# Fitting a nanobody to a clostridial SpoVG protein

This site on a SpoVG family protein from Clostridia mixes charge with grease. Its strands carry an arginine and leucines, a helix sets another leucine among basic side chains, and a loop presents serines and tyrosines. A binder has to cover the nonpolar surface while compensating the polar groups it takes out of water.

Nothing here is measured: every structure and every effect on binding is a model's prediction.

Target sequence: MRVTKVDVTIPSSGYYLGYVSLVLDNAYTLNGVRITRRADGGLQVLYPHLAEREGKRRQIFAFKPMNPIAHKRIEQAVLSAYKEELRKAGSTSGF

Starting nanobody (VHH): QVQLQESGGGLVQAGGSLRLSCAASGSVGTFLIVDWDRQAPGKQRELVATILVNGATMYADSVKGRFTISRDNAKNTVYLQMNSLKPEDTAVYYCNADFLDSSGDWVRYWGQGTQVTVSS

Numbering is sequential along each chain, without an antibody scheme. Target residues are marked as such; all others are the binder's. Each variant is built on the running best and compared with it.

## 1. L32Y

Computed for L32Y: essentially unaltered binding. In CDR1, L32 only grazes the target's helix at L86 and R87, whereas tyrosine lies against both. The closer fit brings no evident gain, and the starting design remains the running best.

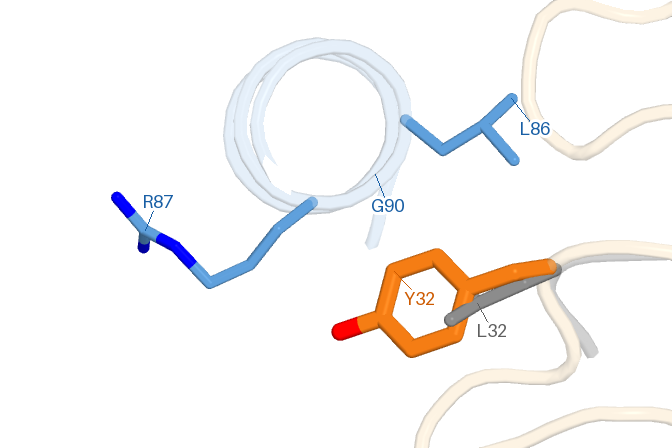
L32Y beside target L86, R87 and G90, with the old side chain gray, the new one orange and target residues blue. The close-ups each come from a single predicted structure, whose polar contacts are dashed; the description keeps to bonds found in a majority of the models.

## 2. L32Y/D98E

Per the model, L32Y/D98E probably impairs recognition severely. D98 in CDR3 normally forms a salt bridge with target R37, but this variant cannot be placed reliably. Since L32Y alone is tolerated, suspicion falls on glutamate, which keeps the charge but may reach too far.

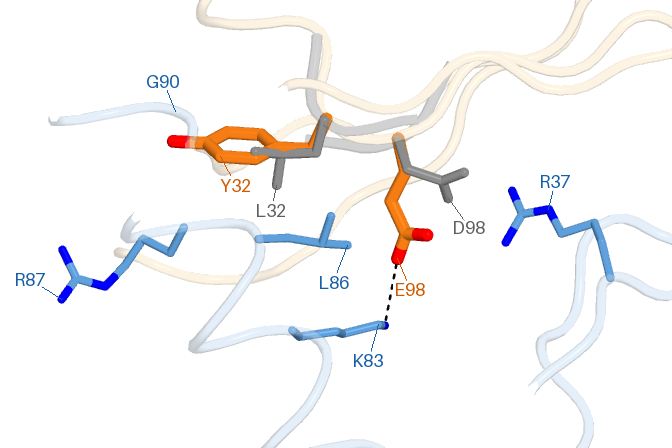
L32Y/D98E near target R37, L86 and R87.

## 3. L52F

With L52F, the binder is expected to fall far short of the running best. L52 in CDR2 lightly brushes target I10, L17 and Y82. Phenylalanine yields no dependable binding mode, perhaps because the space cannot take a rigid ring.

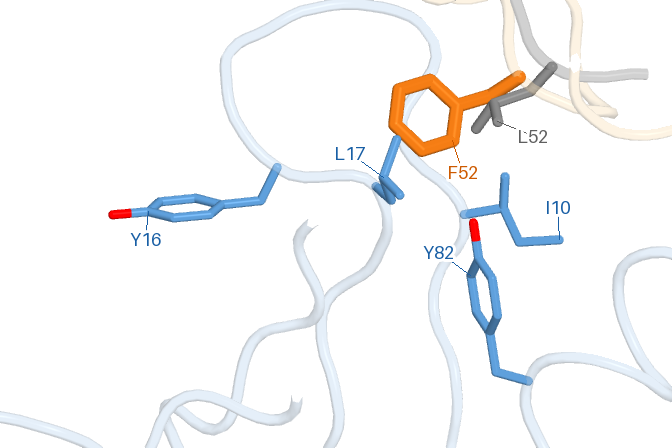
L52F laid onto the earlier design's pose, near target I10, L17 and Y82.

## 4. G29S/F31I

Binding after G29S/F31I is predicted to be stronger. Neither CDR1 position had a steady contact. Now I31 rests against target F95, S29 skims it, and L32 settles onto target L86. Added nonpolar contact may explain the gain, though neither substitution is isolated. Both enter the running best.

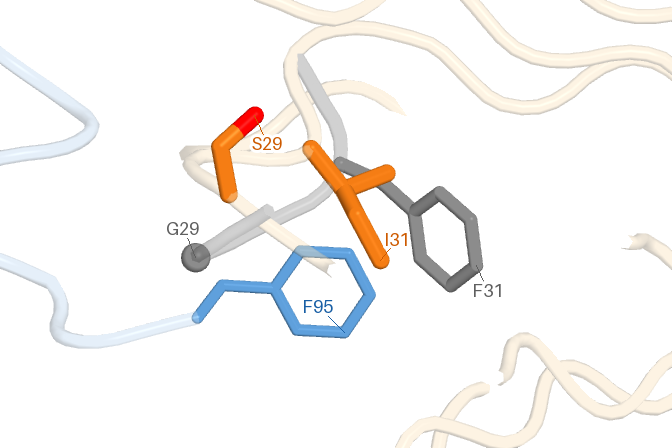
G29S/F31I beside target F95.

## 5. L52I

For L52I, computed binding is about the same. Isoleucine turns the leucine's glancing contacts into real packing against target I10, L17 and L86. Branching at the same volume seems acceptable but insufficient, and L52 stays.

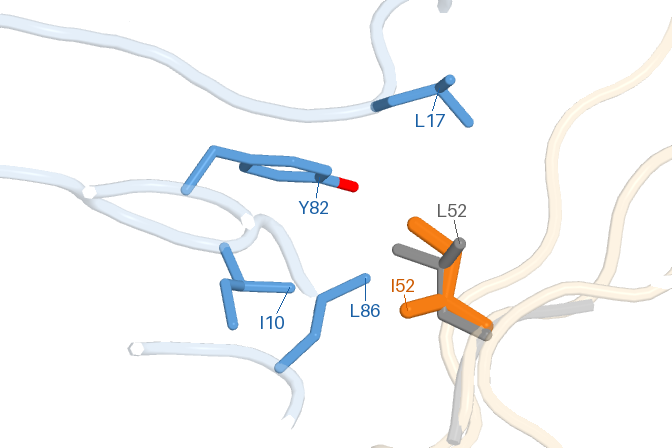
L52I among target I10, L17, Y82 and L86.

## 6. L32Y/D98N/R108Q

The model suggests that L32Y/D98N/R108Q greatly weakens recognition, and it finds no trustworthy pose. In the running best, R108 of CDR3 lies against target G41 and R37, despite sharing the latter's charge. Glutamine would relieve that repulsion, but asparagine removes D98's salt bridge to the same arginine, plausibly the greater cost.

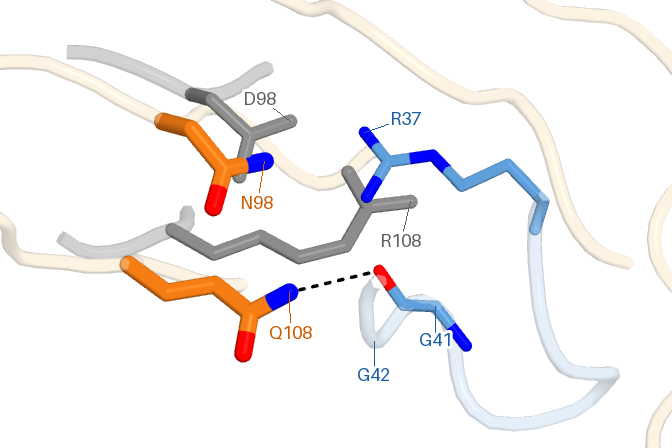
R108Q and D98N near target R37 and G41.

## 7. T57L

Carrying T57L, the binder should track the running best closely. Either side chain at this CDR2 position only skirts the target's S12–G14 loop, so the added hydrocarbon apparently has little to bury. T57 is retained.

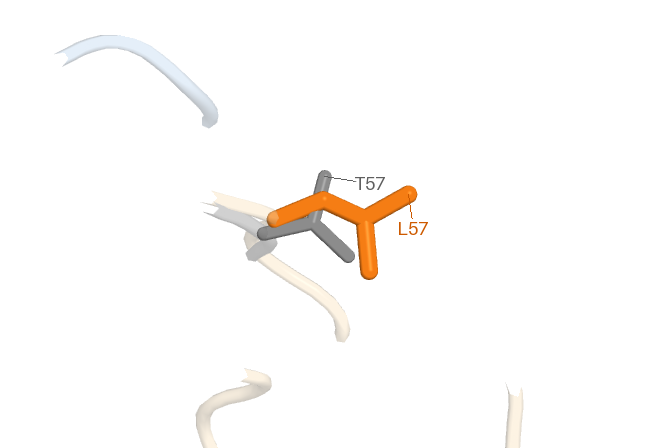
T57L, with no target residue close enough to be drawn.

## 8. D35L/T57L/W106F

Binding after D35L/T57L/W106F is predicted to be much weaker, with no convincing placement. Leucine cannot reproduce the salt bridge from D35 in CDR1 to target R37, and phenylalanine shrinks the CDR3 ring lying against target K83 and L86. T57L alone is harmless, so either of these is a likelier cause.

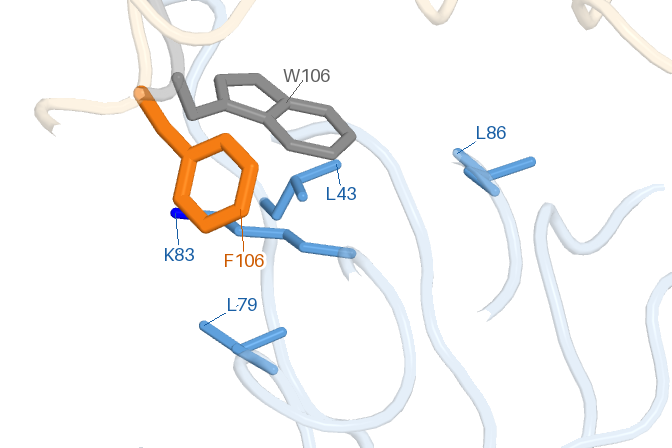
W106F laid onto the earlier design's pose, near target L43, K83 and L86.

## 9. L100F

Computed for L100F: tighter binding. In CDR3, leucine contacts target R87, while phenylalanine also reaches target K83. An aromatic face probably suits these long basic side chains, whose stems offer nonpolar surface. L32 also gains contact with target R87, and N54 hydrogen-bonds to the backbone of target P11. This becomes the running best.

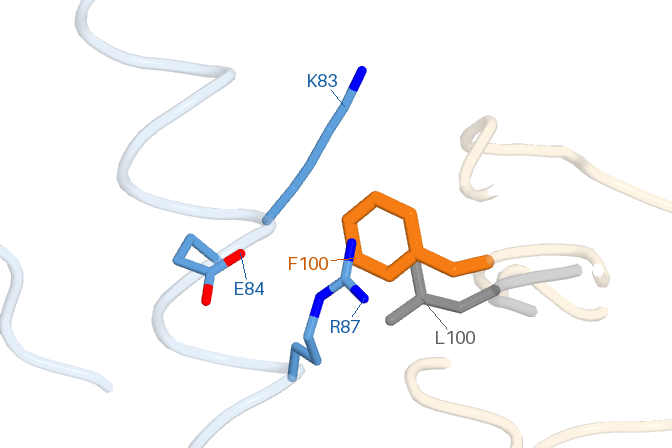
L100F beside target K83, E84 and R87.

## 10. V53L/A56T

Per the model, V53L/A56T probably damages recognition badly. In CDR2, V53 nestles against target L86, A89 and G90, and A56 against target S12. Enlarging them may crowd these close approaches, but no reliable structure emerges to show it.

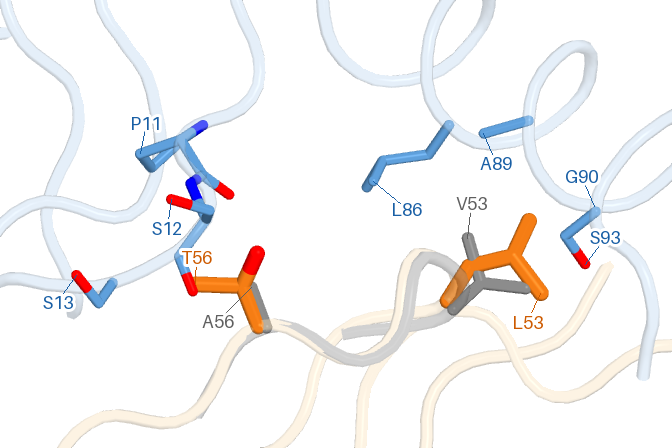
V53L/A56T laid onto the earlier design's pose, near target S12, L86, A89 and G90.

## 11. D35T/F100L

With D35T/F100L, the binder is expected to trail the running best by far. T35 still touches and hydrogen-bonds to target R37, but without the charge pairing. Returning to L100 forfeits target K83, and the contacts recently gained by L32 and N54 disappear. Both substitutions may contribute.

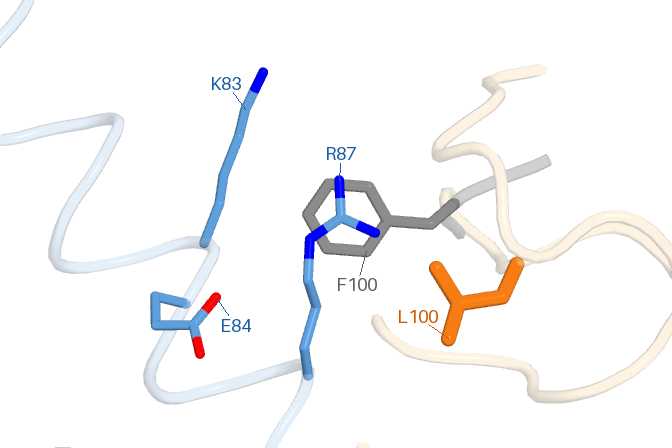
F100L beside target K83, E84 and R87.

## 12. T57D/D98Y

Binding after T57D/D98Y is predicted to be weaker. D57 stays at the fringe of the target loop. Y98 trades the salt bridge for hydrogen bonds to target R37 and the backbone of target G41, while R108 draws away from both. Neutral hydrogen bonds may only partly replace the ion pair, although T57D could share the blame.

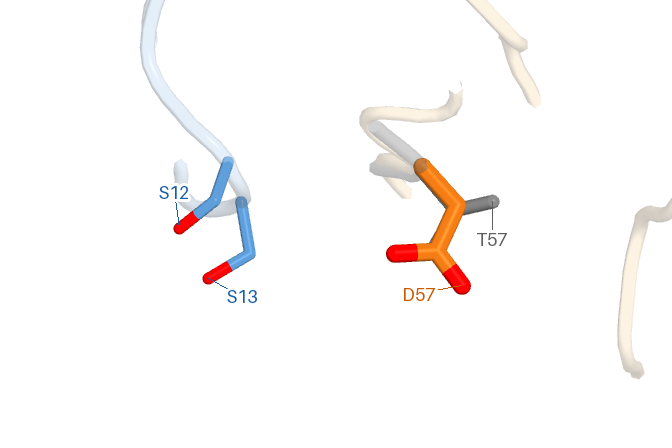
T57D near target S12 and S13.

## 13. V53P/N54F/W106F

For V53P/N54F/W106F, computed binding is far weaker. P53 keeps target L86 and A89 but loses G90. F54 exchanges a backbone hydrogen bond for contact with target I10, S12 and A89, and F106 retains the tryptophan's partners. Nearby residues gain contacts, while L32 loses target R87. These mixed changes do not readily explain so large a drop.

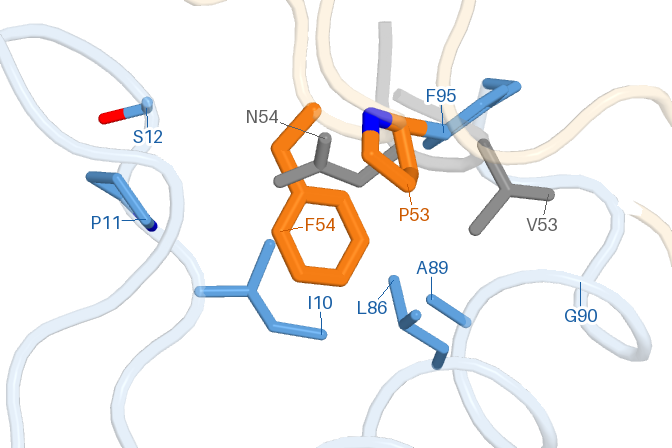
V53P/N54F near target I10, P11, S12, L86, A89 and G90.

## 14. L32N/N54M

According to the model, L32N/N54M probably impairs recognition sharply, leaving the pose uncertain. Asparagine puts a polar amide where leucine meets target L86 and R87, and methionine lacks the amide that suits N54 to bonding with the backbone of target P11. Either mismatch could be responsible.

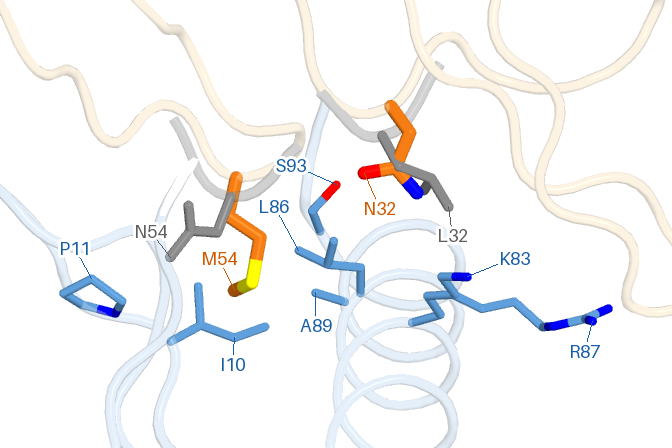
L32N/N54M laid onto the earlier design's pose, near target P11, L86 and R87.

## 15. L52I/A56G/M58V

With L52I/A56G/M58V, the binder is expected to outbind the running best. I52 sits firmly against target I10 and L17, G56 eases off target S12, and V58 contacts target Y15 where methionine met G14 and L17. N54 shifts its hydrogen bond to the backbone of target I10, and T57 pairs backbone to backbone with target S12.

L52I alone made little difference earlier, so the smaller neighbors may be letting CDR2 seat against the loop. All three substitutions are carried forward.

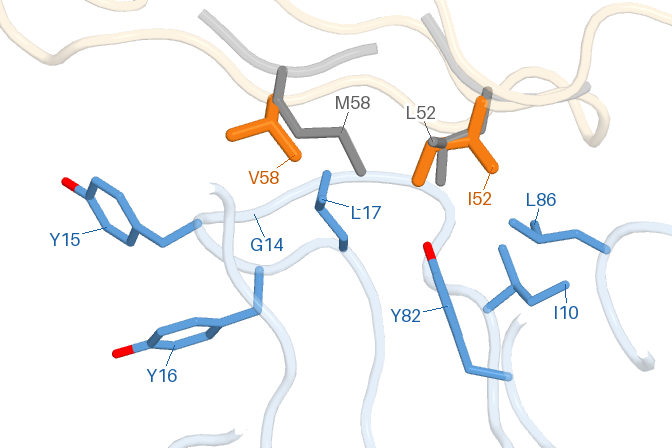
M58V and L52I near target I10, G14, Y15 and L17.

## 16. D35W/I52F/W106Y

Binding after D35W/I52F/W106Y is predicted to be much weaker, and the complex is poorly defined. Tryptophan removes D35's charge pairing with target R37, and tyrosine alters the ring facing target L43, K83 and L86. Phenylalanine at 52 already fared badly alone, so it could suffice as an explanation.

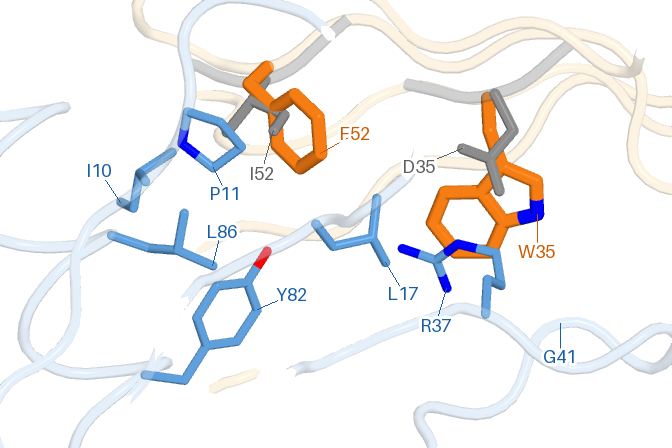
I52F and D35W near target I10, L17, R37 and Y82.

## 17. G56P/Y59K

Computed for G56P/Y59K: far weaker binding. K59 contacts target Y15 and bonds to its backbone, where tyrosine was only marginally involved. P56 remains peripheral, but N54 and T57 lose their hydrogen bonds to the target loop, and V53 leaves target L86. Proline's constrained backbone may unseat CDR2.

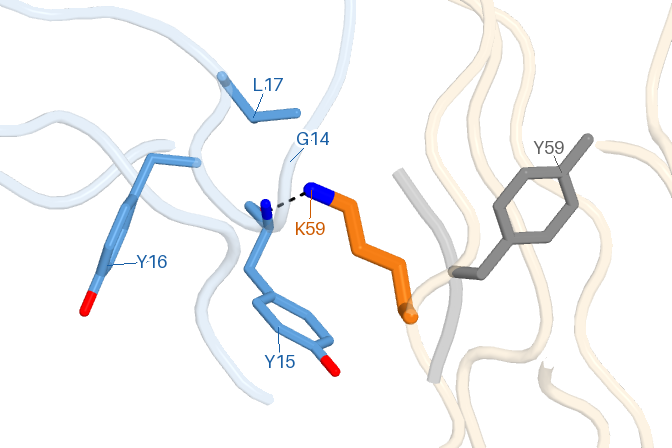
Y59K beside target G14, Y15, Y16 and L17.

## 18. I52V/T57I/F100V

Per the model, I52V/T57I/F100V probably weakens recognition greatly. V52 touches target L86 instead of I10 and L17, and V100 loses target K83. I57 preserves the backbone bond to target S12, but N54 loses its own bond and W106 leaves target L43. Despite new contacts from V34 and V58, the shortened side chains seem to underfill the interface.

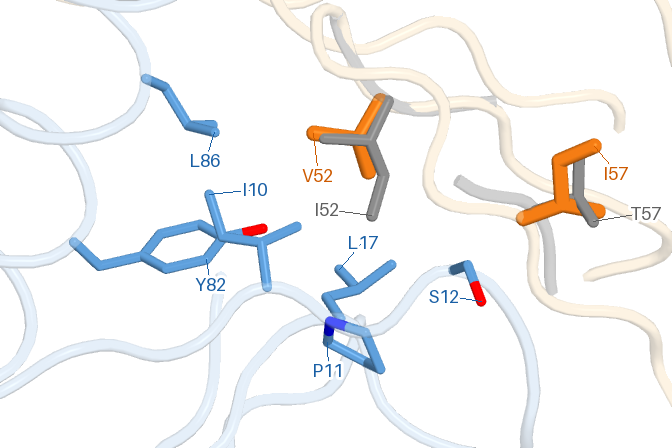
I52V and T57I near target I10, S12, L17 and L86.

## 19. F100Y/W106I

Carrying F100Y/W106I, the binder is expected to underperform the running best considerably. Y100 hydrogen-bonds to target R87 but gives up K83, while I106 keeps only target K83, abandoning L43 and L86. Framework residue D61 also loses its bond to target Y15. The new polar contacts probably cannot repay the lost packing.

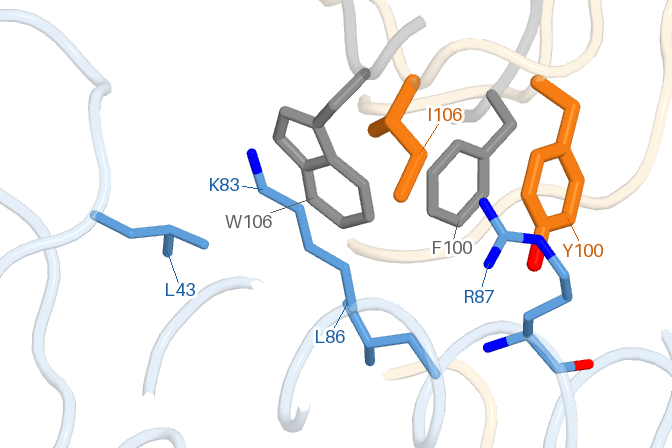
F100Y/W106I near target L43, K83, L86 and R87.

## What this target wants from a binder

The best design overall is variant 15, which carries G29S/F31I/L52I/A56G/M58V/L100F. It has a confidently modelled interface and is predicted to bind far better than the start.

Final sequence: QVQLQESGGGLVQAGGSLRLSCAASGSVSTILIVDWDRQAPGKQRELVATIIVNGGTVYADSVKGRFTISRDNAKNTVYLQMNSLKPEDTAVYYCNADFFDSSGDWVRYWGQGTQVTVSS

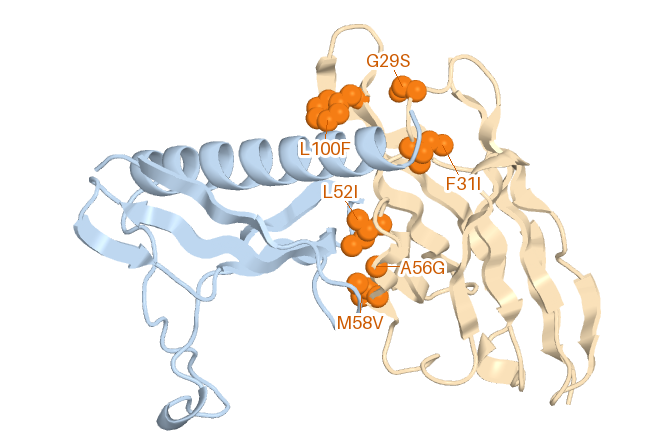
The final complex, with the target pale blue, the binder pale orange and side chains that differ from the start as orange spheres.

Around target R37, the predictions favor aspartates at 35 and 98. Every variant replacing either fares worse, even with glutamate, although each also carries other substitutions.

Along the target's K83–G90 helix, they favor nonpolar cover: L32, I33, a compact V53, and the aromatic faces of F100 and W106. The evidence is cleanest for F100, whose benefit appears on its own. S29 and I31 help as a pair, although their contacts with target F95 do not feature in the final interface.

Against target L17 and the I10–Y15 loop, they favor leucine or isoleucine at 52, with I52, G56 and V58 the best combination tried. In that setting, the polar N54 and the main chain of T57 hydrogen-bond to the target's backbone.

The predictions argue against a ring at 52 and, less directly, against extra bulk at 53 and 56, proline in CDR2, and smaller side chains at 100 and 106. Added contacts do not reliably improve modelled binding, particularly when they come at the expense of charge pairing or backbone hydrogen bonds.